# Exploring antibody mutations against a bacterial peroxiredoxin

The target is a bacterial thioredoxin-dependent peroxiredoxin.

Target sequence: MALKEGDKAPDFTLPGDDGKPLSLKKLRGKKIVLYFYPKDDTPGCTKEACGFRDSYAALKRKKVEVIGVSKDSVERHARFKEKYDLPFPLVSDEGGEAIQAYGVWKKKSLYGRSFMGIERSTFLIDEKGVLRGIWRKVKVGGHVEEVEAAIKAL

Starting antibody Fv, numbered sequentially along each chain: VH: QVQLVQSGAEVKKPGSSVKVSCKASGGTFDDNKINWVRQAPGQGLEWMGGIGSFFDRTNYAQKFQGRVTITADKSTSTAYMELSSLRSEDTAVYYCARGADRKVGYGVSRDVWGQGTTVTVSS VL: QSVLTQPPSASGTPGQRVTISCSGSSSNIEFRLVNWYQQLPGTAPKLLIYDNNQRPSGVPDRFSGSKSGTSASLAISGLQSEDEADYYCAAFDNSLLSRVFGGGIKLTVL

Predicted complex (target, then binder):
């Protein structure tokens, strides 16, 4: 069944861009913006990451952590962070554990061909690990502002 | 081959602004990040900020946030750095540099630095 | 004062191997990619090492970079008189949300 507001955010422990395990349940006490994106260093994904980067100082002052998730390797995440000065963790989910648990692995179509991929999505998680906002099929323009507004309303 | 040519030296009064240009010749910088780095007399290098070649993506050092504006004009292959509310401490050589960033699927990245622009802030 | 610490100077004689250090923290060197720059007197800096240990085209293989934990090192083997310069490490810092340079180290070739 699809996740909804009020559900407990699915926990995971997966490698971050630094090679160390990142455990969602160990981040209790912080608000979390958990966003899923298709692939490092592509135009839409870069615009989204840079948007969260540009807001990151303000988000940290509100005790909000940002975490990006894709199927890219730890090494690709490290290079993507370096290229665009991204200050927040990127999680490598090569096996699709978190991607499937959040229901973001979807059938996609490009140039008449079908394939499975990550549907761009964002999840706002409160200090107790409860989902307070869910954005699916995210359009990048204006998205970070929408997330910031939702944080303010908590 | 690609060269970054910066605008000439400037003498400014405290409280004013300076805008330094950085023009790529012999190529473009569409696919590369442009960084701005300054160096006060007898001191080390200090990163001010940068602009990526995609969609007006900028990042500024916290020290300069609110005082620095970095822009680029792709049609003229020119980047600009504007620093406002100048103080004597802003006296420095200002460099633009085409980034050291490595492109995914591309070979070894080469950096290119402008010749530097001396900005003197005195009353 | 930079969050990346370098000794102010180092020296060596021609033909020797010299190691130049850079100390940082978990917010920079440990988990971010490190670059090294050479600055000859009166000139703009030049990228010497990128991504911890990679050489751009035109940099001789006697220059090498490495890192361990919160420290990075630049090694110069077969030291030559033209290697006399200032050397800077650089990395992004997650706490400052900025790229940072070390304070620089003046290498003298005796």
């Amino acid at each position: 069944m699809a996740l909804k507001e009020g559900d407990k955010a699915p926990d995971f422990t997966l490698p971050g861009d630094d090679g160390k395990p990142l455990s969602l349940k160990k981040l209790r006490g912080k608000k979390i913006v958990l966003y899923f994106y298709p692939k490092d260093d592509t135009p839409g994904c870069t615009k989204e990451a840079c948007g969260f980067r540009d807001s990151y100082a303000a988000l940290k002052r509100k005790k909000v952590e940002v975490i990006g998730v894709s199927k890219d390797s730890v090494e690709r995440h490290a290079r993507f962070k370096e290229k665009y000065d991204l200050p927040f963790p990127l999680v490598s989910d090569e096996g699709g554990e978190a991607i499937q648990a959040y229901g973001v692995w979807k059938k996609k179509s490009l140039y008449g061909r079908s394939f499975m991929g990550i549907e761009r999505s964002t999840f706002l998680i409160d200090e107790k690990g409860v989902l307070r906002g869910i954005w699916r099929k995210v359009k990048v323009g204006g998205h970070v502002e929408e997330v910031e507004a939702a944080i303010k309303a908590l | 081959q690609v060269q970054l040519v910066q605008s000439g030296a400037e003498v400014k009064k405290p409280g004013s602004s300076v805008k330094v240009s950085c023009k790529a010749s012999g190529g473009t910088f569409d696919d590369n990040k442009i960084n701005w780095v300054r160096q006060a007399p007898g001191q080390g290098l200090e990163w001010m900020g940068g602009i990526g070649s995609f969609f007006d993506r900028t990042n500024y050092a916290q020290k300069f946030q609110g005082r620095v504006t970095i822009t680029a004009d792709k049609s003229t292959s020119t980047a600009y750095m504007e620093l406002s509310s100048l103080r004597s401490e802003d006296t420095a050589v200002y460099y633009c540099a085409r980034g050291a960033d490595r492109k995914v699927g591309y070979g070894v990245s080469r950096d290119v630095w402008g010749q530097g622009t001396t900005v003197t802030v005195s009353s | 004062q930079s969050v990346l610490t370098q000794p102010p100077s180092a020296s060596g004689t021609p033909g020797q191997r010299v190691t130049i250090s850079c100390s940082g923290s978990s917010s920079n060197i440990e988990f971010r990619l490190v670059n090294w720059y050479q600055q000859l007197p009166g000139t703009a800096p030049k990228l010497l090492i990128y991504d911890n240990n990679q050489r751009p085209s035109g940099v001789p293989d006697r220059f090498s970079g490495s890192k361990s934990g919160t420290s990075a090192s630049l090694a110069i083997s077969g030291l030559q008189s033209e290697d006399e310069a200032d050397y800077y490490c650089a990395a992004f810092d997650n706490s400052l949300l900025s790229r940072v340079f070390g304070g620089g180290i003046k290498l003298t070739v005796l």

Every structure and binding outcome described here is computed rather than measured.

## 1. Light-chain R32P

Light-chain R32P, in CDR-L1, causes a large predicted loss. The arginine lies against the target's K81, despite their like charges, and hydrogen-bonds to the backbone of K81 and L86. Proline cannot donate those bonds and restricts the loop's shape, either of which may explain why this variant has no reliable modelled pose. The starting antibody remains the working design.

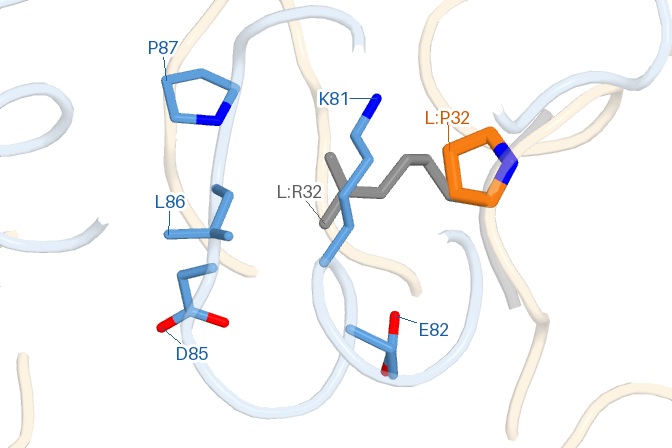
Light-chain R32P overlaid on the earlier pose, with the old side chain in gray, the new one in orange and target residues, including K81 and L86, in blue. In every panel, a dashed line is a polar contact in that particular model; some don't hold up in repeat predictions, and the text doesn't count them.

## 2. Light-chain R32W

With light-chain R32W, predicted affinity falls steeply. The antibody cannot be placed with confidence, so the tryptophan's contacts are unknown. A broad, rigid ring is probably a poor substitute for arginine's flexible reach to the backbone of target K81 and L86. Arginine stays.

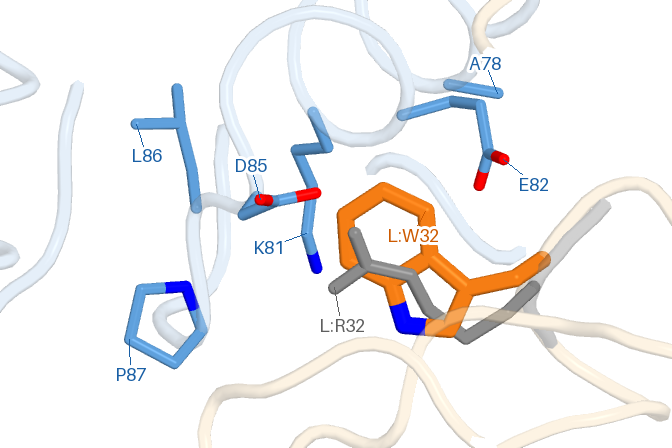
Light-chain R32W superimposed on the earlier pose near target K81, E82 and L86.

## 3. Heavy-chain G52I

Heavy-chain G52I, in CDR-H2, brings a predicted gain. Glycine has no side chain and makes no consistent contact, whereas isoleucine rests against the target's Y84. Nearby heavy-chain F55 now meets Y84 too, suggesting that the added hydrocarbon helps build a small hydrophobic cluster around this ring. G52I enters the working design.

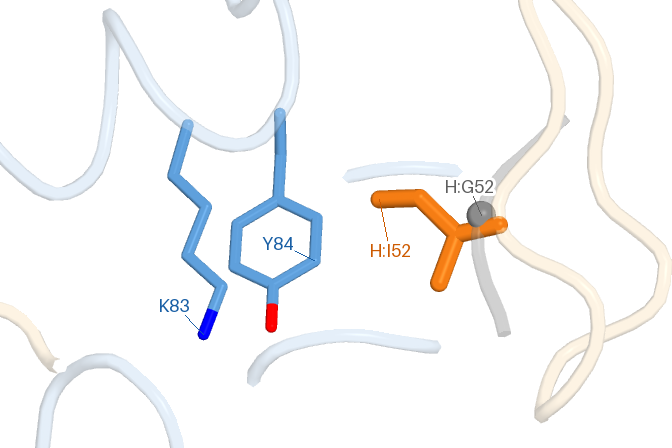
Heavy-chain G52I beside target K83 and Y84.

## 4. Light-chain N94G

The CDR-L3 mutation light-chain N94G produces a large predicted loss. The asparagine only grazes the target's P87, and the variant has no dependable pose, so direct contacts do not explain the result. Asparagine may help hold the loop in shape, and it is retained.

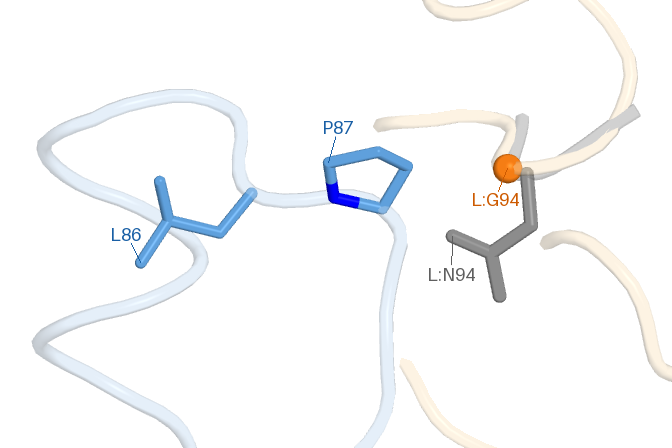
Light-chain N94G overlaid on the earlier pose, next to target L86 and P87.

## 5. Heavy-chain R57I / light-chain L33R

When heavy-chain R57I is paired with light-chain L33R, predicted affinity rises. In CDR-H2, isoleucine keeps the contact with target C50 but gives up arginine's salt bridge to D54. In CDR-L1, the new arginine trades leucine's packing against target A78 and R79 for a salt bridge to E75, while preserving the packing and backbone hydrogen bond with E82.

Elsewhere, heavy-chain I52 and N59 gain packing against target K83 and R53, respectively, and light-chain D51 loses its salt bridge to target R79. A nonpolar neighbor for cysteine and a positive partner for glutamate are both plausible benefits, but their effects cannot be separated. Both mutations are carried forward.

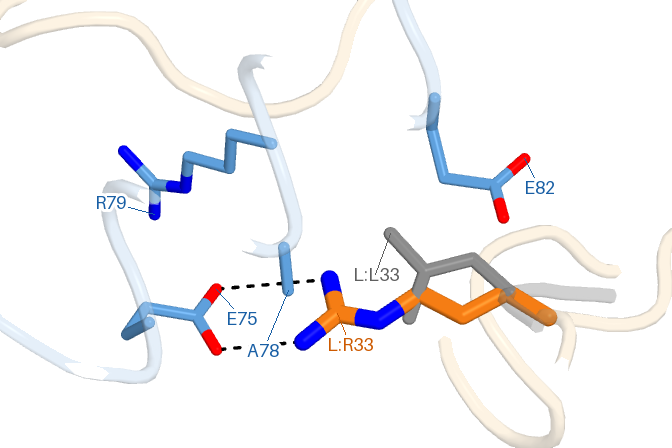
Light-chain L33R among target E75, A78, R79 and E82.

## 6. Heavy-chain R102K

Heavy-chain R102K, in CDR-H3, leaves predicted affinity essentially unchanged. Both side chains lie against the target's R79. Lysine avoids the close approach of like charges seen with arginine, but it is still positive, which may limit any relief. The working design keeps arginine.

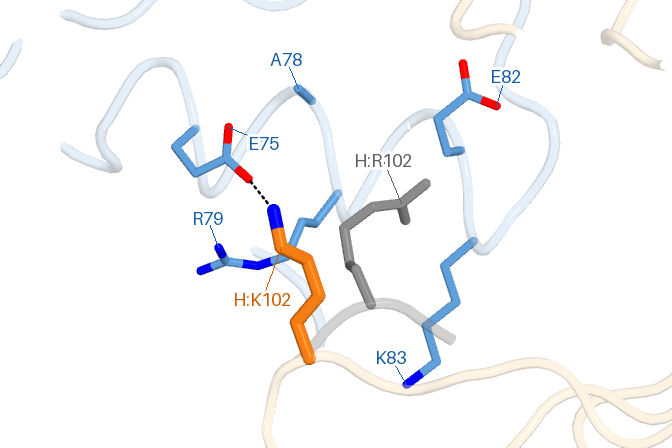
Heavy-chain R102K with target R79 and nearby E75, E82 and K83.

## 7. Heavy-chain F55I/R102K

The combination heavy-chain F55I/R102K yields neither a clear predicted gain nor a loss. In CDR-H2, isoleucine preserves phenylalanine's contacts with target T46 and Y84 but no longer reaches P43. The lysine now lacks a consistent partner, whereas arginine touches target R79. The missing contacts may contribute little, or reduced repulsion may offset their loss. Neither mutation is adopted.

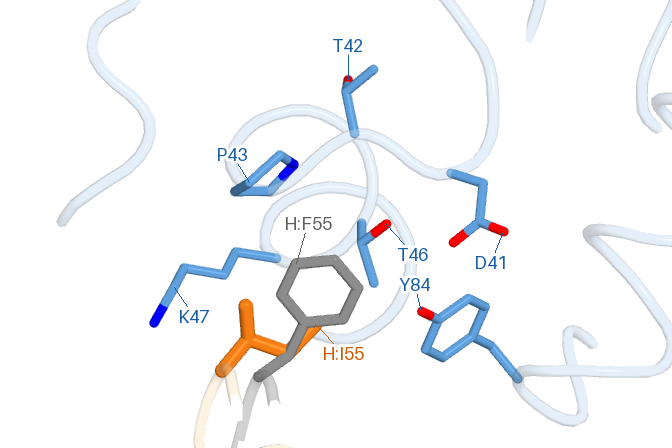
Heavy-chain F55I near target P43, T46 and Y84.

## 8. Light-chain F31S

Light-chain F31S, in CDR-L1, raises predicted affinity. Phenylalanine leans on the target's K20, while serine makes no lasting contact, so no new interaction accounts for the improvement. A small polar residue may simply be easier to accommodate here than a large hydrophobic ring. The working design takes on F31S.

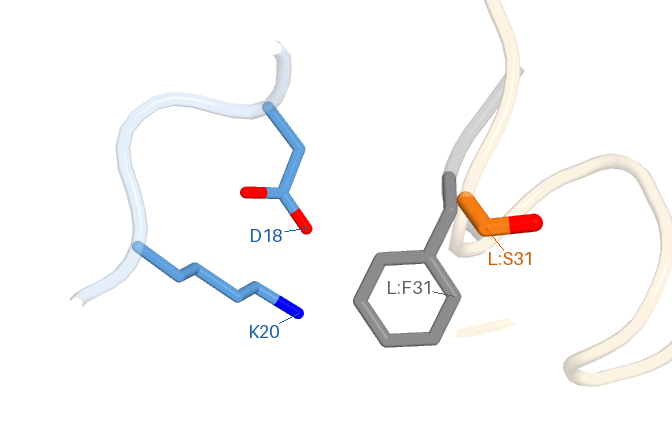
Light-chain F31S alongside target D18 and K20.

## 9. Light-chain R33W/F92Y

Light-chain R33W/F92Y gives a further predicted gain. In CDR-L1, tryptophan gives up arginine's salt bridge to target E75 and the backbone hydrogen bond with E82, and instead spreads across the helix face formed by E75, A78, R79 and E82. Even charged residues have hydrocarbon stems on which a ring can rest.

In CDR-L3, tyrosine retains phenylalanine's packing against target D85 and P87, and its hydroxyl adds a hydrogen bond to the D85 backbone. Light-chain E30 also gains a salt bridge to target K20, and light-chain D51 is no longer close to the like charge of target E75. Either mutation, or both, could be responsible, and both join the working design.

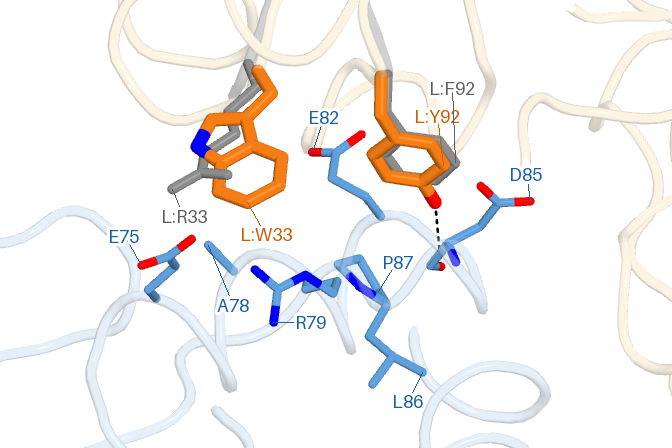
Light-chain R33W/F92Y with target E75, A78, R79, E82, D85 and P87.

## 10. Light-chain S31H/R32Y

After light-chain S31H/R32Y, predicted affinity drops sharply. Serine only brushes target D17 and D18, but arginine bonds to the backbone of K81 and L86 and by now also forms a salt bridge with E82. No trustworthy pose emerges for the variant. Losing arginine is the likelier cause, given variants 1 and 2, although histidine may contribute. Both mutations are discarded.

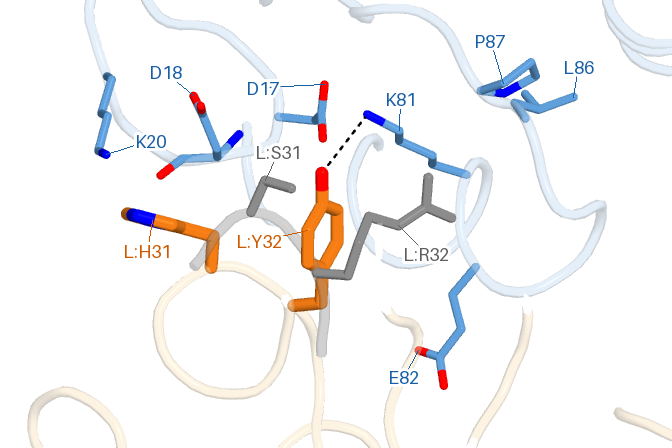
Light-chain S31H/R32Y near target D17, D18, K81, E82 and L86.

## 11. Heavy-chain I52N/I57A

Heavy-chain I52N/I57A leads to a large predicted loss. In the working design, heavy-chain I52 touches target K83 and Y84, and heavy-chain I57 touches C50 and Y84. Making one polar and shortening the other probably dismantles the hydrophobic cluster, though the variant's pose is too uncertain to show this and neither mutation is tested alone. Both isoleucines stay.

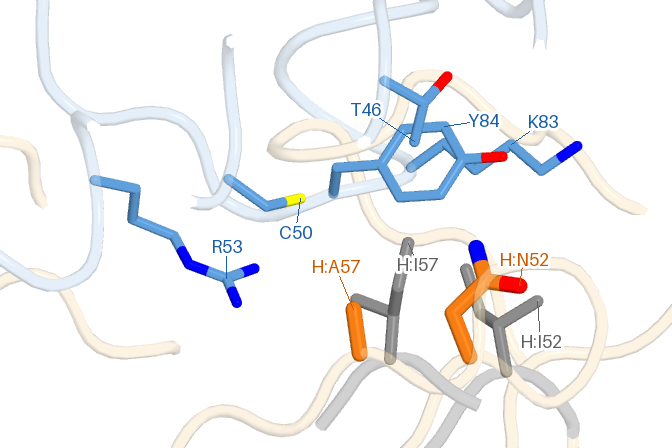
Heavy-chain I52N/I57A superimposed on the earlier pose near target C50, K83 and Y84.

## 12. Heavy-chain T58V

With heavy-chain T58V, in CDR-H2, predicted affinity holds about level. Threonine and the similarly shaped valine both hydrogen-bond to target R53 through their backbone, which presumably makes the side-chain hydroxyl dispensable. The working design is left as it is.

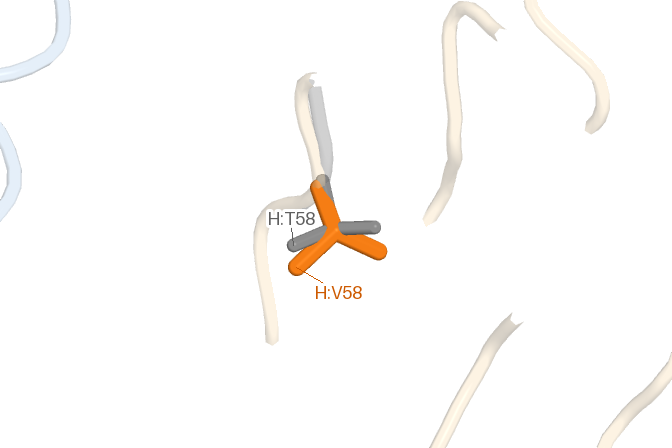
Heavy-chain T58V, with no target residue near enough to be drawn.

## 13. Heavy-chain K33Y

Heavy-chain K33Y, in CDR-H1, lowers predicted affinity greatly. Lysine's salt bridge to target D85 gives way to tyrosine packing against Y84. Among other shifts, heavy-chain I52 loses contact with target K83, and light-chain E30 loses its salt bridge to target K20. The new aromatic contact apparently cannot make up for the lost charge pairing, and lysine is kept.

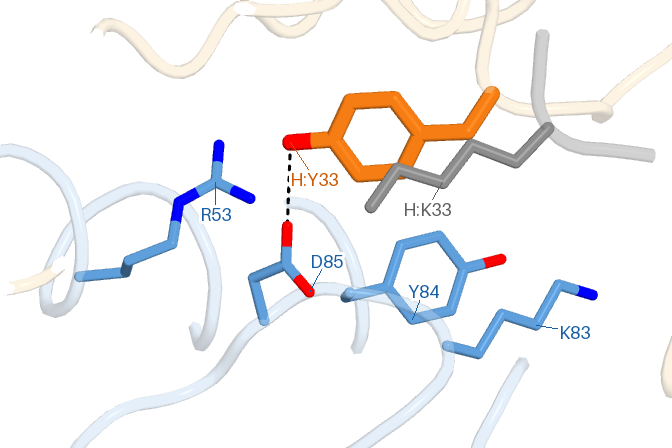
Heavy-chain K33Y beside target K83, Y84 and D85.

## 14. Light-chain N94L

For light-chain N94L, the outcome is a predicted loss. Leucine settles against target P87, whereas asparagine only skims L86 and P87. Packing also appears between heavy-chain I57 and target K47, and between light-chain R99 and target D85.

However, the salt bridges from heavy-chain D31 to target K83 and from light-chain E30 to target K20 disappear, as does light-chain W33's contact with target E75. Together with the glycine variant, this suggests that asparagine supports the wider fit indirectly. It remains in place.

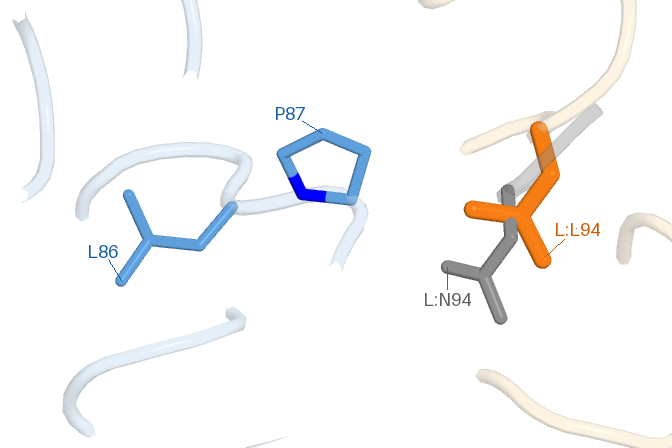
Light-chain N94L next to target L86 and P87.

## 15. Light-chain R32E

Reversing a charge with light-chain R32E results in a large predicted loss. Glutamate cannot donate arginine's hydrogen bonds to the backbone of target K81 and L86, and it would be expected to repel E82. The nearby positive charge of K81 seems not to compensate, although there is no reliable pose to inspect. The mutation is dropped.

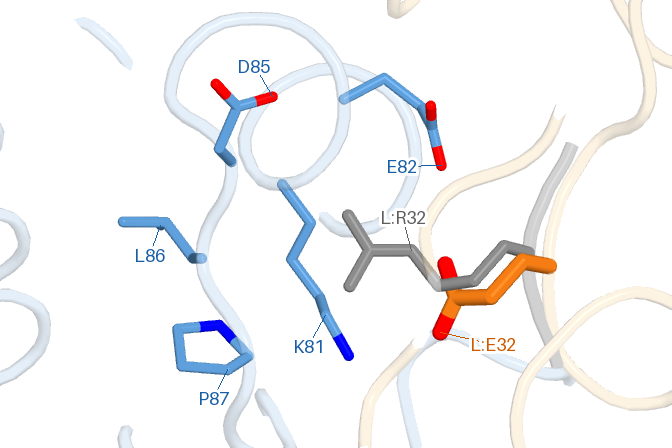
Light-chain R32E overlaid on the earlier pose, near target K81, E82 and L86.

## 16. Heavy-chain F55Y

Heavy-chain F55Y makes little difference to predicted affinity. Tyrosine keeps the packing against target P43 and Y84 and adds T46, but the backbone hydrogen bond to K47 is lost, along with heavy-chain I52's contact with target K83. These changes may roughly cancel. Phenylalanine is retained.

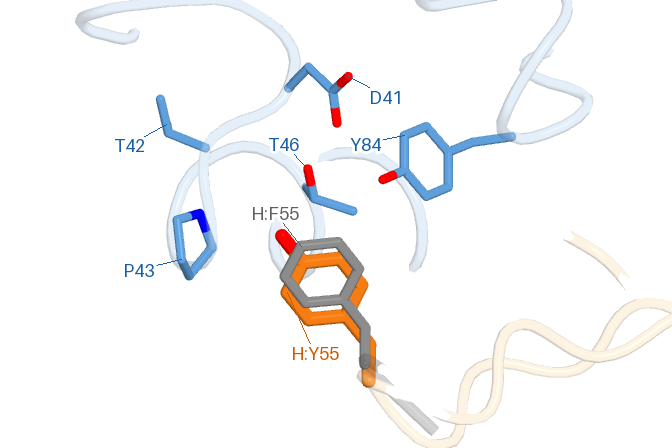
Heavy-chain F55Y among target P43, T46 and Y84.

## The final design and what the target favors

The best design overall is variant 9, which carries heavy-chain G52I/R57I and light-chain F31S/L33W/F92Y relative to the start. Its predicted affinity is far higher than the starting antibody's, and its interface is modelled with confidence.

Final sequence: VH: QVQLVQSGAEVKKPGSSVKVSCKASGGTFDDNKINWVRQAPGQGLEWMGGIISFFDITNYAQKFQGRVTITADKSTSTAYMELSSLRSEDTAVYYCARGADRKVGYGVSRDVWGQGTTVTVSS VL: QSVLTQPPSASGTPGQRVTISCSGSSSNIESRWVNWYQQLPGTAPKLLIYDNNQRPSGVPDRFSGSKSGTSASLAISGLQSEDEADYYCAAYDNSLLSRVFGGGIKLTVL

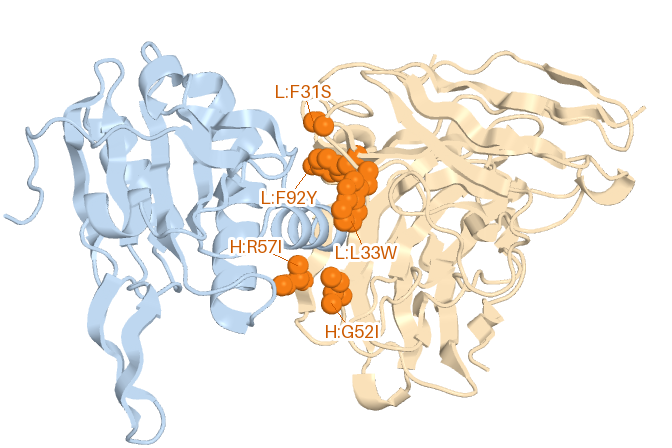
The final complex, with the target in pale blue, the antibody in pale orange and side chains that differ from the start as orange spheres.

The predictions favor a binder that meets the target's K81 to P87 stretch with well-placed positive side chains. The clearest cases are light-chain R32, which engages the target's backbone and E82, and heavy-chain K33, which pairs with D85. Light-chain R99 also forms salt bridges to target E82 and D85, though no variant tests it.

Around these polar contacts, the predictions favor hydrophobic packing. Isoleucines at heavy-chain 52 and 57 flank target Y84, while heavy-chain 55 appears to accept phenylalanine, tyrosine or isoleucine. Light-chain W33 and Y92, favored as a pair, cover the target's helix and adjoining loop. Serine is preferred to phenylalanine at light-chain 31, and asparagine to glycine or leucine at light-chain 94.

The predictions argue against replacing light-chain R32, exchanging heavy-chain K33 for tyrosine, or swapping both CDR-H2 isoleucines for small or polar residues. They also caution against judging a mutation by its own contacts alone, since extra packing at one position can come with lost salt bridges elsewhere.